Engineer: The target is D,D-heptose 1,7-bisphosphate phosphatase from Sphingomonadaceae, possibly one domain of it. The binder is a nanobody, and both chains are numbered sequentially.

Target sequence: MPKKVAFLDRDGVINVDIGYLHRVEDLAYLPNALAGAARLVDLGYALVVTTNQSGIGRGFYDAAAFETLMHRIGADFARNGAPLLAVYHCPHLPEAGCSCRKPSPGMLLQAAREQDIDLAASVMIGDKMSDLEAARAAGVGRGILIGSQGIEQLGSNETAVPDLVAAADWMEARDGHQIGAMDALKQLRD

Starting nanobody: QVQLQESGGGLVQAGGSLRLSCAVSGIIVSYADMYWYRQAPGKQRELVAIIFRNGRTEYADSAKGRFTISRDNTKNTVYLQMDNLKPEDTAVYYCNAEYNDRDYWGQGTQVTVSS

The predicted pose of the binder on its target:
């Protein structure tokens, strides 16, 4: 059975974005990142990380440093009820012309093939519009922007929230809409 | 439409200083990672300095201790203060923005350091 997935950007969604984060000792999780990820799993979403890592192409760190950091993040996520299904990254410079760097859909399409993902039933959660553009191009059904950068460009299947718990709340409301959509509207009025 | 416009280049004697400016329109500089690159005649373009969205900075070894990247969010402008200039700093200097994972370039400004 095809999986529904929450695609997560790493920097600015999971961890504080310090620019080219590649060392475990520099890792800091954003508030509610682990709790929100666990909530998404409880809602029936598998978790897949898709991240642009041009620091590798620039020579600031290598793939081994990236893999070591993701091993630690994966362990922390698993320990908190939010196991990662897969991790995909693009190591290239912006000008490289590759097919994997977001806003290109390449990583999302690769994940869909390899993990048997139902993209239309899935969601992309990122802190930049390039994340949501990649999702649109791949046919991912919903998009969530963490923060406000690009909020004016959101479509009807997209929203902006402050963190992953709020993202999970939004997904929960939408997943239940066929059961109690009119009751939810009454609650907003109250 | 995104536009990056460098200014402040010119001729300066060795040991002198210059301040380059990159005026940006079409994007907000505090939402971008901003870079200075340079290219000397017959050489590959090389990184000089970075200022990240969060304000953290990085420098190439050749620039450390002499150059300072900064930004003024109210003017949407990025600067490169270059002190103790050497003849080997002679190059065209380019401003670059990485915004929304896309790449934007200015046309460059010439810096010439005479001995």
């Amino acid at each position: 059975m095809p999986k529904k997935v929450a695609f997560l950007d790493r920097d600015g969604v999971i961890n504080v974005d310090i620019g080219y984060l590649h060392r475990v000792e520099d890792l800091a999780y954003l508030p509610n990142a682990l709790a929100g990820a666990a909530r998404l799993v409880d809602l029936g979403y598998a978790l897949v990380v898709t991240t642009n890592q041009s620091g590798i192409g620039r020579g600031f760190y290598d793939a081994a440093a990236f893999e070591t950091l993701m091993h630690r993040i994966g362990a922390d996520f698993a320990r908190n009820g939010a196991p990662l299904l897969a991790v995909y990254h693009c190591p290239h410079l912006p000008e490289a012309g590759c097919s994997c760097r977001k806003p290109s859909p390449g990583m999302l399409l690769q994940a869909a093939r390899e993990q048997d993902i139902d993209l239309a039933a899935s969601v992309m959660i990122g802190d930049k519009m390039s994340d949501l553009e990649a999702a649109r191009a791949a046919g991912v059904g919903r998009g969530i922007l963490i923060g406000s950068q690009g909020i004016e460009q959101l479509g009807s299947n997209e929203t902006a929230v402050p963190d992953l718990v709020a993202a999970a709340d939004w997904m929960e409301a939408r997943d239940g809409h066929q059961i109690g959509a009119m009751d939810a509207l009454k609650q907003l009025r109250d | 439409q995104v536009q990056l416009q460098e200014s402040g280049g010119g001729l300066v004697q060795a040991g002198g200083s210059l301040r380059l400016s990159c005026a940006v329109s079409g994007i907000i500089v505090s939402y971008a990672d901003m870079y200075w690159y340079r290219q000397a005649p017959g050489k590959q373009r090389e990184l000089v300095a970075i200022i990240f969205r969060n304000g953290r900075t990085e420098y190439a070894d050749s620039a450390k201790g002499r150059f300072t990247i900064s930004r003024d969010n109210t003017k949407n402008t990025v600067y490169l203060q270059m002190d103790n200039l050497k003849p080997e700093d002679t190059a065209v200097y380019y401003c670059n923005a990485e915004y929304n994972d896309r790449d934007y370039w200015g046309q460059g400004t010439q810096v010439t350091v005479s001995s």

What does the site look like?

Analyst: It is a mixed surface. The target offers two aromatic residues, Y20 and F60, basic residues at R58, R101, K102 and K128, and acidic ones at D17, E95, D131 and E133. Loops supply most of it, including G19, P94 and Q149, with helical residues such as R58, M129 and S130 alongside. In the starting model, the binder's CDR1 reaches Q149, Y20 and R58, its CDR2 covers F60 and the D17 to Y20 loop, and its CDR3 meets R58, R101, S130 and E133. Structures and changes in binding alike are predicted here, not measured.

Engineer: The first mutant is I28T/E58I/D103V. What does it do to the interaction with the target?

Analyst: I28 in CDR1 and E58 in CDR2 have no steady target contact. D103 in CDR3 packs against the target's P94 but sits near its E95, an unfavourable pairing of like charges. The prediction is that the mutant tightens the interaction, a plain gain, so it becomes the running best. V103 now packs on both P94 and E95, and the binder's W105 gains a hydrogen bond to E95. Removing the negative charge beside E95 probably helps, but the three substitutions are not separated.

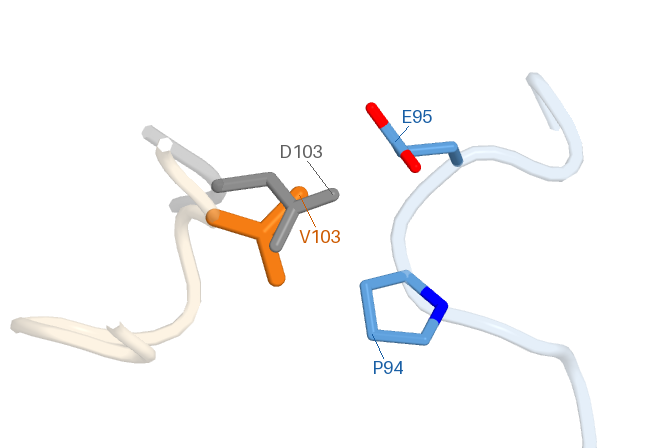
Close-up of D103V, with the old side chain in gray, the new one in orange and the target's P94 and E95 in blue. These views use one predicted model apiece and draw its polar contacts as dashes; a bond that most other predictions lack is treated as absent in the text.

Engineer: Next is R56N, in CDR2. Would it bind the target better or worse than the running best?

Analyst: R56 uses its long side chain to hydrogen-bond to the backbone of the target's I18 and G19. The mutant is predicted to bind worse, by a plain margin, and the running best stays. N56 makes only a marginal contact with I18. Asparagine is polar too, so the likely problem is reach: its side chain is much shorter.

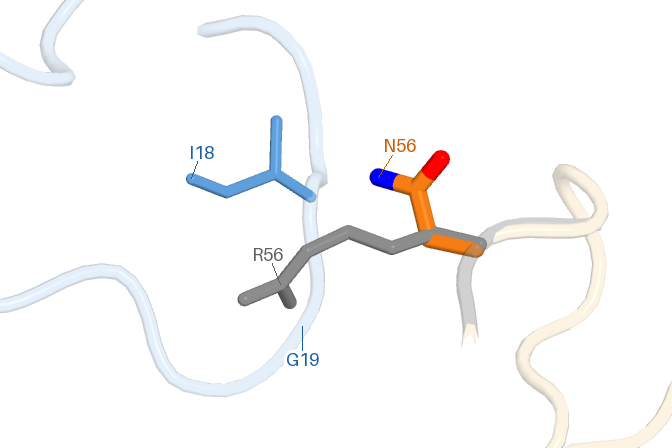
Close-up of R56N with the target's I18 and G19.

Engineer: Now two CDR1 substitutions together, Y31T/Y35Q. What is that likely to do to binding?

Analyst: Y31 packs on the target's Q149. Y35 hydrogen-bonds to Y20 and lies against R58. The pair is predicted to diminish binding, and by a large amount, so it is not carried forward. T31 still touches Q149, while Q35 swaps the old contacts for a hydrogen bond to R58. The binder's I50 and I58 also pick up packing on Y20, evidently without making up the difference. Losing two aromatic rings is a plausible cause, though the pair can't be split.

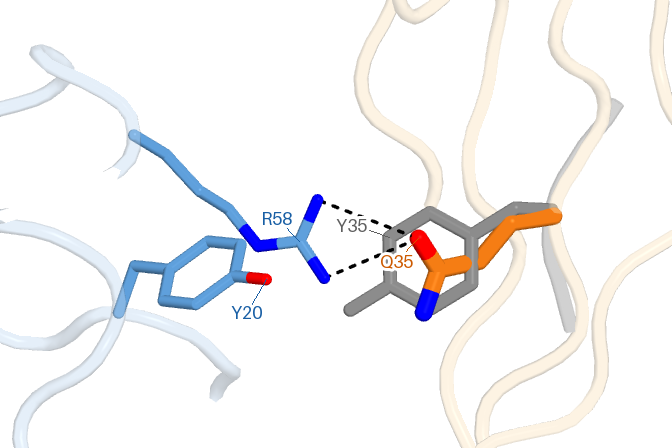
Close-up of Y35Q with the target's Y20 and R58.

Engineer: Three in CDR3: E98D/D101G/V103A. How would you characterise the binding outcome?

Analyst: E98 forms salt bridges with the target's R58 and R101. D101 also pairs with R101, and hydrogen-bonds to N52 and S130. V103 packs on P94 and E95. The prediction is severely impaired binding; the running best is unchanged. The model no longer settles on a reliable placement, so there are no new contacts to read. D101G removes a negative charge that faces R101, which probably contributes, but the shares of the three are unknown.

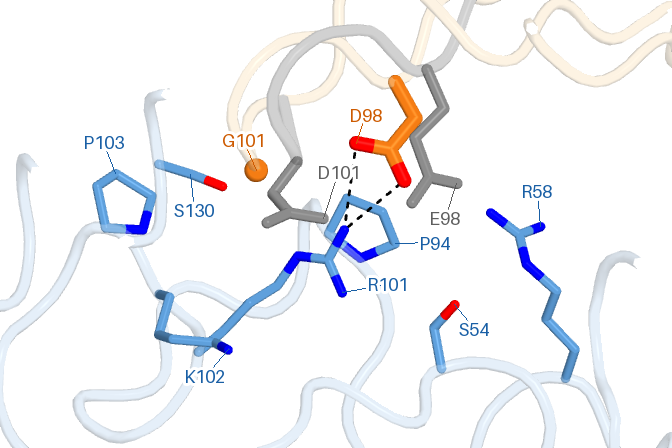
Close-up of D101G and E98D with the target's S54, R58, P94, R101, K102, P103 and S130.

Engineer: Say we engineer I50V into CDR2. Gain, loss, or no real change in binding?

Analyst: I50 packs on the target's F60. The predicted result is a loss, and a large one, so I50 stays. V50 has no steady contact with the target. Valine is just as greasy but one carbon smaller, so it probably falls short of F60. As a single substitution, this one can be blamed directly, although the drop is bigger than such a small trim would suggest.

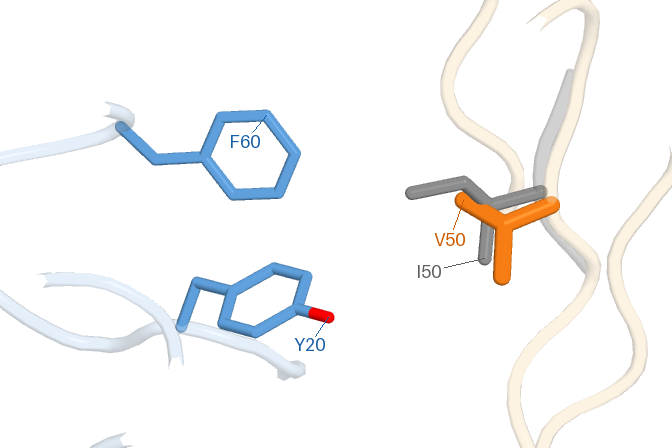
Close-up of I50V with the target's Y20 and F60.

Engineer: Would R53D/R56Y/N100R disrupt binding to the target?

Analyst: R53 in CDR2 forms salt bridges with the target's D17 and D127, though it is also close to the like-charged K128. R56 holds the backbone of I18 and G19. N100 in CDR3 hydrogen-bonds to the backbone of M129 and packs on that residue. Yes, binding is predicted to be disrupted, badly, and the running best stands. No dependable arrangement of the complex emerges. R53D places a negative charge near two acidic residues, a likely source of repulsion, but any of the three could matter.

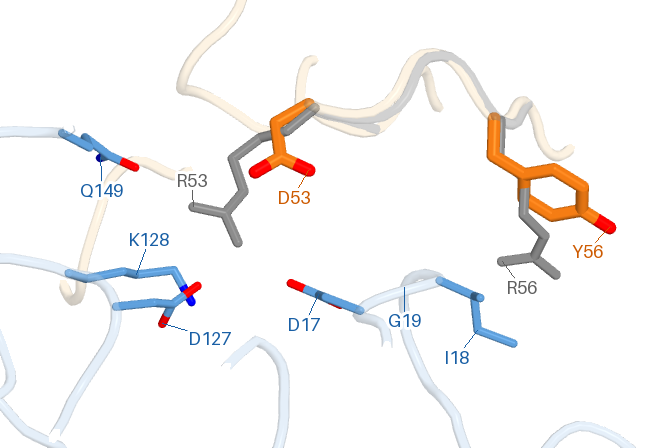
Close-up of R53D and R56Y, laid onto the earlier design's pose, with the target's D17, I18, G19, D127, K128 and Q149.

Engineer: Y31E/Y35R/R56W changes two CDR1 positions and one in CDR2. What does it do to the interaction?

Analyst: Y31 sits on the target's Q149, Y35 bonds to Y20 and packs on R58, and R56 grips the I18 and G19 backbone. The mutant is predicted to loosen the interaction greatly, and it is dropped. Again the model finds no trustworthy pose. R35 would bring a positive charge towards the target's R58, which probably hurts, but the joint result doesn't isolate it.

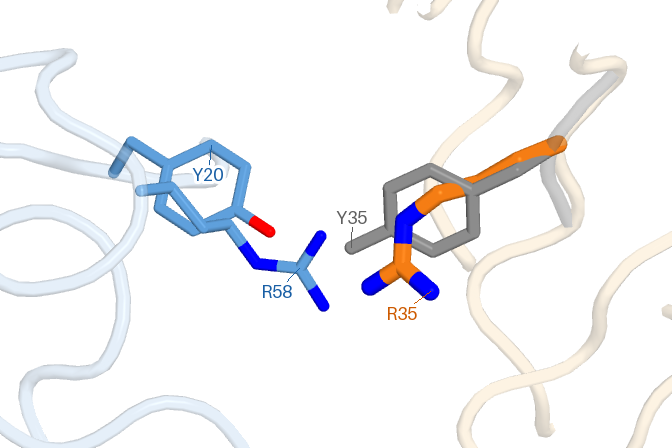
Close-up of Y35R, laid onto the earlier design's pose, with the target's Y20 and R58.

Engineer: And N54E/R102E, one in CDR2 and one in CDR3: better or worse than the running best?

Analyst: N54 only grazes the target's D17 and I18. R102 forms a salt bridge with E133. The mutant is predicted to bind much worse, so the running best holds. The placement on the target becomes unreliable. Both substitutions put a negative charge near an acidic target residue, so repulsion is the likely theme, without showing which one costs more.

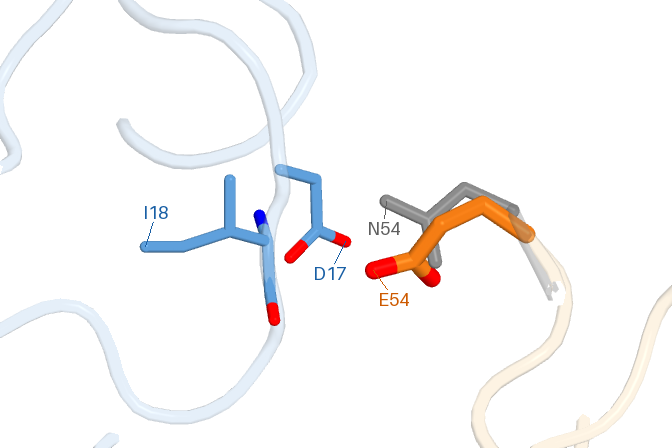
Close-up of N54E with the target's D17 and I18.

Engineer: F52P/E98D pairs a CDR2 substitution with one in CDR3. What is it likely to do to binding?

Analyst: F52 packs on the target's G19 and Y20, and E98 bridges to both R58 and R101. The mutant is predicted to diminish binding strongly and is not kept. P52 has no steady contact, and D98 keeps R101 but loses R58. Y35 now hydrogen-bonds to R58, and R53 and N54 pack on K128 and D17, but R56 lets go of the I18 and G19 backbone and D101 loses its backbone hydrogen bond to R101. Aspartate is shorter than glutamate, which may explain the lost R58 bridge; the overall drop belongs to the pair.

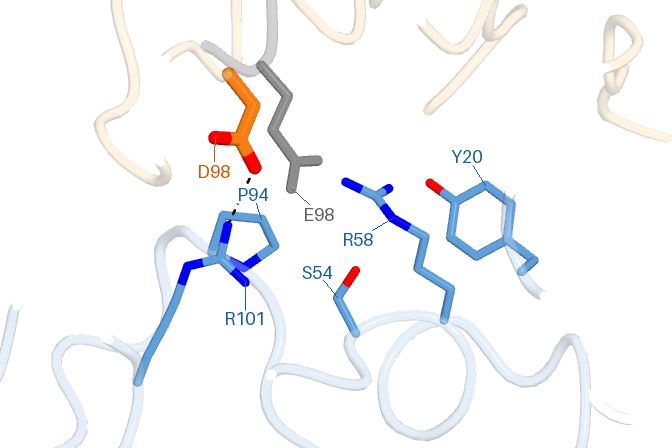
Close-up of E98D with the target's Y20, S54, R58, P94 and R101.

Engineer: Y35K/R102K puts a lysine in CDR1 and another in CDR3. How would you characterise the outcome?

Analyst: Y35 bonds to the target's Y20 and packs on R58; R102 pairs with E133. The prediction is strongly impaired binding, with no change to the running best. The complex has no dependable pose. R102K keeps its positive charge, whereas Y35K adds one near R58, so position 35 is the likelier trouble spot. That remains a guess, since the two were changed together.

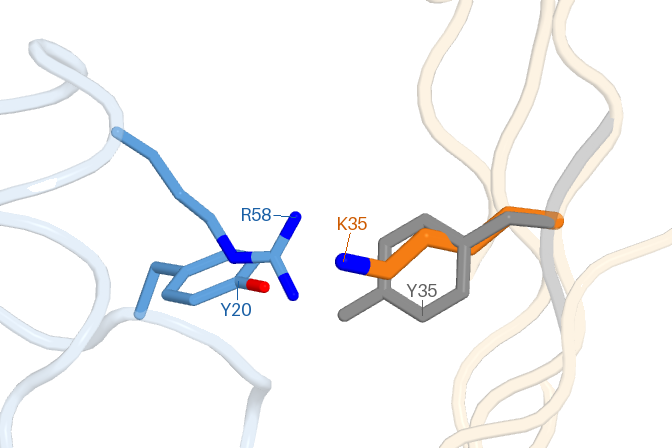
Close-up of Y35K, laid onto the earlier design's pose, with the target's Y20 and R58.

Engineer: Take Y35W alone, keeping an aromatic ring there. Gain, loss, or no real change?

Analyst: The tyrosine it replaces has that hydrogen bond to the target's Y20 and its packing on R58. A loss is predicted, plain rather than large, and Y35 stays. W35 packs on Y20, R58 and F60, a broader contact than before, but the hydrogen bond is gone. The extra surface apparently doesn't repay that loss.

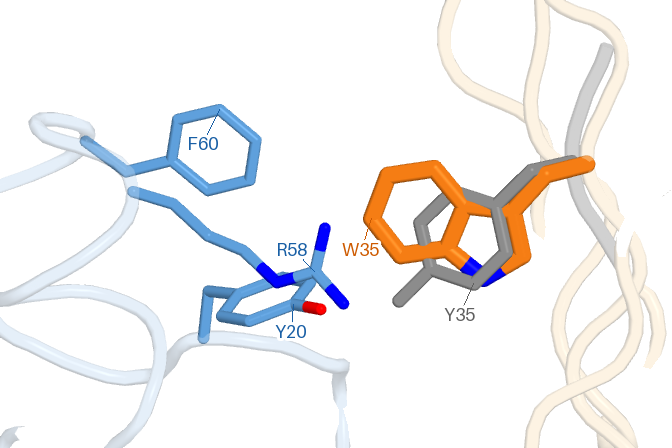
Close-up of Y35W with the target's Y20, R58 and F60.

Engineer: Would V103G, in CDR3, disrupt binding?

Analyst: V103 packs on the target's P94 and E95. Yes, binding is predicted to be disrupted, to a plain degree, and the valine is retained. G103 has only a faint contact with P94, and R53 loses its salt bridge with D127. Glycine has no side chain to fill the space, which is the likely reason.

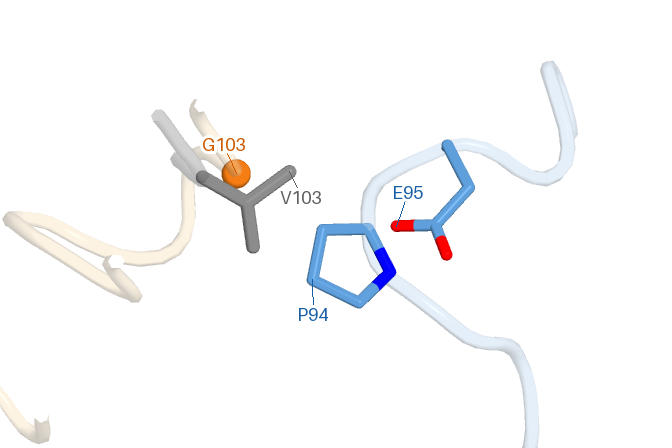
Close-up of V103G with the target's P94 and E95.

Engineer: D33N/F52L is next, in CDR1 and CDR2. What does it do to the interaction?

Analyst: D33 has no steady target contact, while F52 packs on the target's G19 and Y20. The mutant is predicted to tighten the interaction, a plain gain, and becomes the running best. N33 still touches nothing steadily, and L52 packs on G19. Elsewhere, Y35 adds a hydrogen bond to R58, I58 packs on Y20 and W105 packs on E95. Leucine keeps a greasy side chain at position 52, but the contacts don't show which substitution brings the gain.

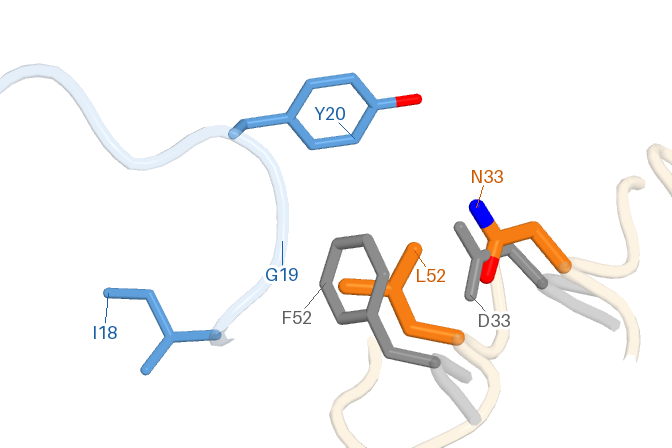
Close-up of F52L and D33N with the target's I18, G19 and Y20.

Engineer: From that design, Y35W/R53L/N100R. Better or worse than the running best?

Analyst: Y35 now hydrogen-bonds to both Y20 and R58 of the target. R53 bridges to D17 and D127 and hydrogen-bonds to Q149. N100 bonds to the M129 backbone and to Q149. The mutant is predicted to bind far worse and is set aside. The model can't place it with confidence. N100R swaps a compact polar side chain for a long charged one in a region that includes K128, a plausible but unisolated cause.

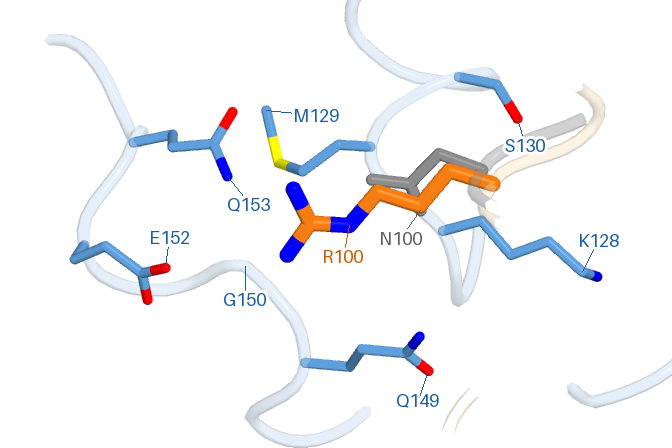
Close-up of N100R with the target's K128, M129, S130, Q149, G150, E152 and Q153.

Engineer: I58Q/D101Q/R102S spans CDR2 and CDR3. What is it likely to do to binding?

Analyst: I58 packs on the target's Y20. D101 pairs with R101 and hydrogen-bonds to N52 and S130, despite lying near the like-charged D131. R102 bridges to E133 and packs on P103. The mutant is predicted to diminish binding heavily, leaving the running best as it is. No firm pose remains. Two charges that pair with the target vanish at once, probably a serious cost, though I58Q may add to it.

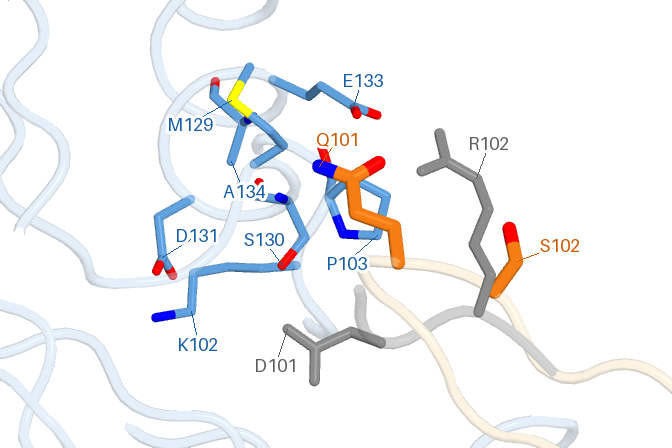
Close-up of D101Q and R102S, laid onto the earlier design's pose, with the target's K102, P103, M129, S130, D131, E133 and A134.

Engineer: V29F is a single CDR1 substitution. How would you characterise the binding outcome?

Analyst: V29 has no steady contact with the target. Improved binding is predicted, a plain gain, and F29 is carried forward. Yet F29 doesn't touch the target steadily either, and the model loses the Y35 hydrogen bond to R58 and the R53 salt bridges to D17 and D127. The contacts don't explain this gain.

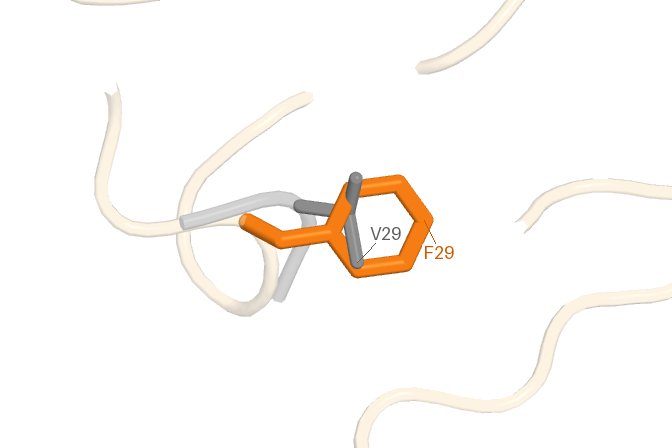
Close-up of V29F, with no target residue close enough to be drawn.

Engineer: Say we engineer L52F/R102L into that one. Gain, loss, or no real change?

Analyst: L52 packs on the target's G19 and Y20; R102 has its salt bridge with E133. A large loss is predicted, so neither is kept. F52 covers the same two residues, but L102 merely brushes P103. Y31, L47 and N100 gain contacts with S148, F60 and M129, while N54 loses the I18 backbone, I58 loses Y20 and N100 loses Q149. The missing charge opposite E133 is a likely contributor, though the two substitutions remain tied together.

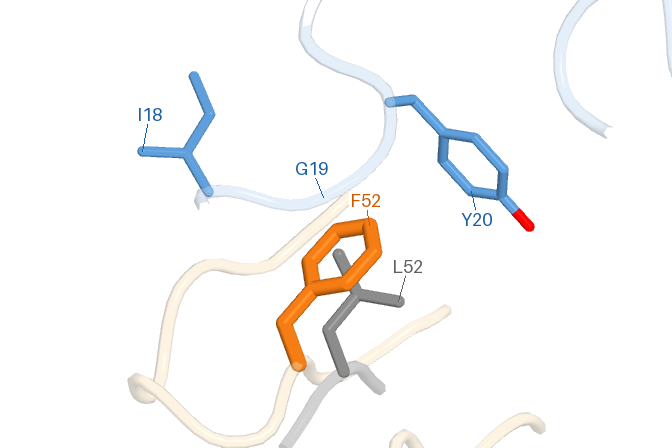
Close-up of L52F with the target's I18, G19 and Y20.

Engineer: Would Y35E disrupt binding to the target?

Analyst: Y35 again has its hydrogen bond to Y20 and its packing on R58. No, binding is predicted to be about the same, so the running best keeps its tyrosine. E35 forms a salt bridge with R58, and E98 now bridges to R58 as well. R53 gains a hydrogen bond to Q149 and N100 packs on M129, while L52 loses Y20. Opposite charge at R58 probably offsets what the tyrosine provided.

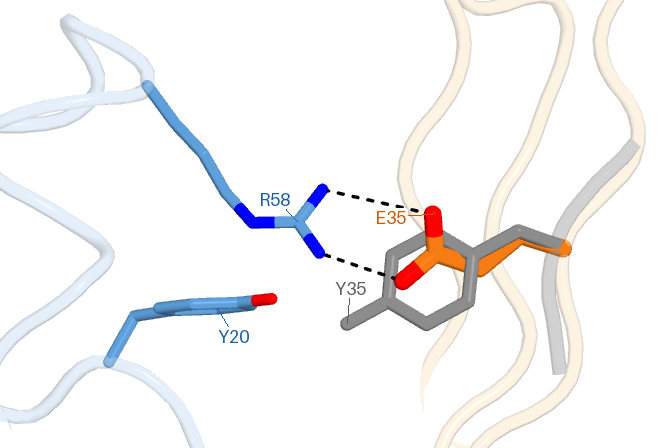
Close-up of Y35E with the target's Y20 and R58.

Engineer: Which design stands as the overall best?

Analyst: The V29F mutant, which also carries I28T, D33N, F52L, E58I and D103V. It is predicted to bind far better than the starting design, with a confidently modelled interface.

Final design: QVQLQESGGGLVQAGGSLRLSCAVSGITFSYANMYWYRQAPGKQRELVAIILRNGRTIYADSAKGRFTISRDNTKNTVYLQMDNLKPEDTAVYYCNAEYNDRVYWGQGTQVTVSS

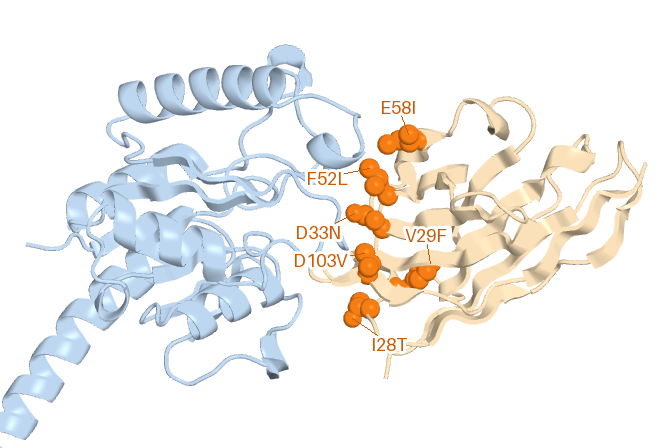
The whole final complex, with the target in pale blue, the binder in pale orange and the side chains that differ from the start as orange spheres.

Engineer: So what does this target want from a binder?

Analyst: The predictions favor a greasy patch in CDR2 beside charged, well-matched contacts in CDR3. Position 50 wants isoleucine to reach the target's F60; valine alone costs a lot. Position 52 accepts leucine or phenylalanine against G19 and Y20, while proline appears only in a losing pair. Isoleucine at 58 can pack on Y20 and F60. R56 should keep its long reach to the I18 and G19 loop.

Position 35 sits between Y20 and R58. Tyrosine and glutamate are predicted to do equally well there, and tryptophan worse. Lysine and arginine are best avoided beside R58, though they were tried only in combinations.

In CDR3, the favored pattern is acidic residues at 98 and 101 facing R101, a basic residue at 102 facing E133, and compact N100 near M129 and Q149. Every change at these four positions came with others, so their individual weights are uncertain. Position 103 wants a modest greasy side chain against P94 and E95: glycine is too small, and an acid there would face E95.

Two cautions remain. R53 looks less essential than its charge suggests, since its salt bridges disappear in the best design. And F29 helps in the predictions without touching the target, so a contact map alone would have missed it.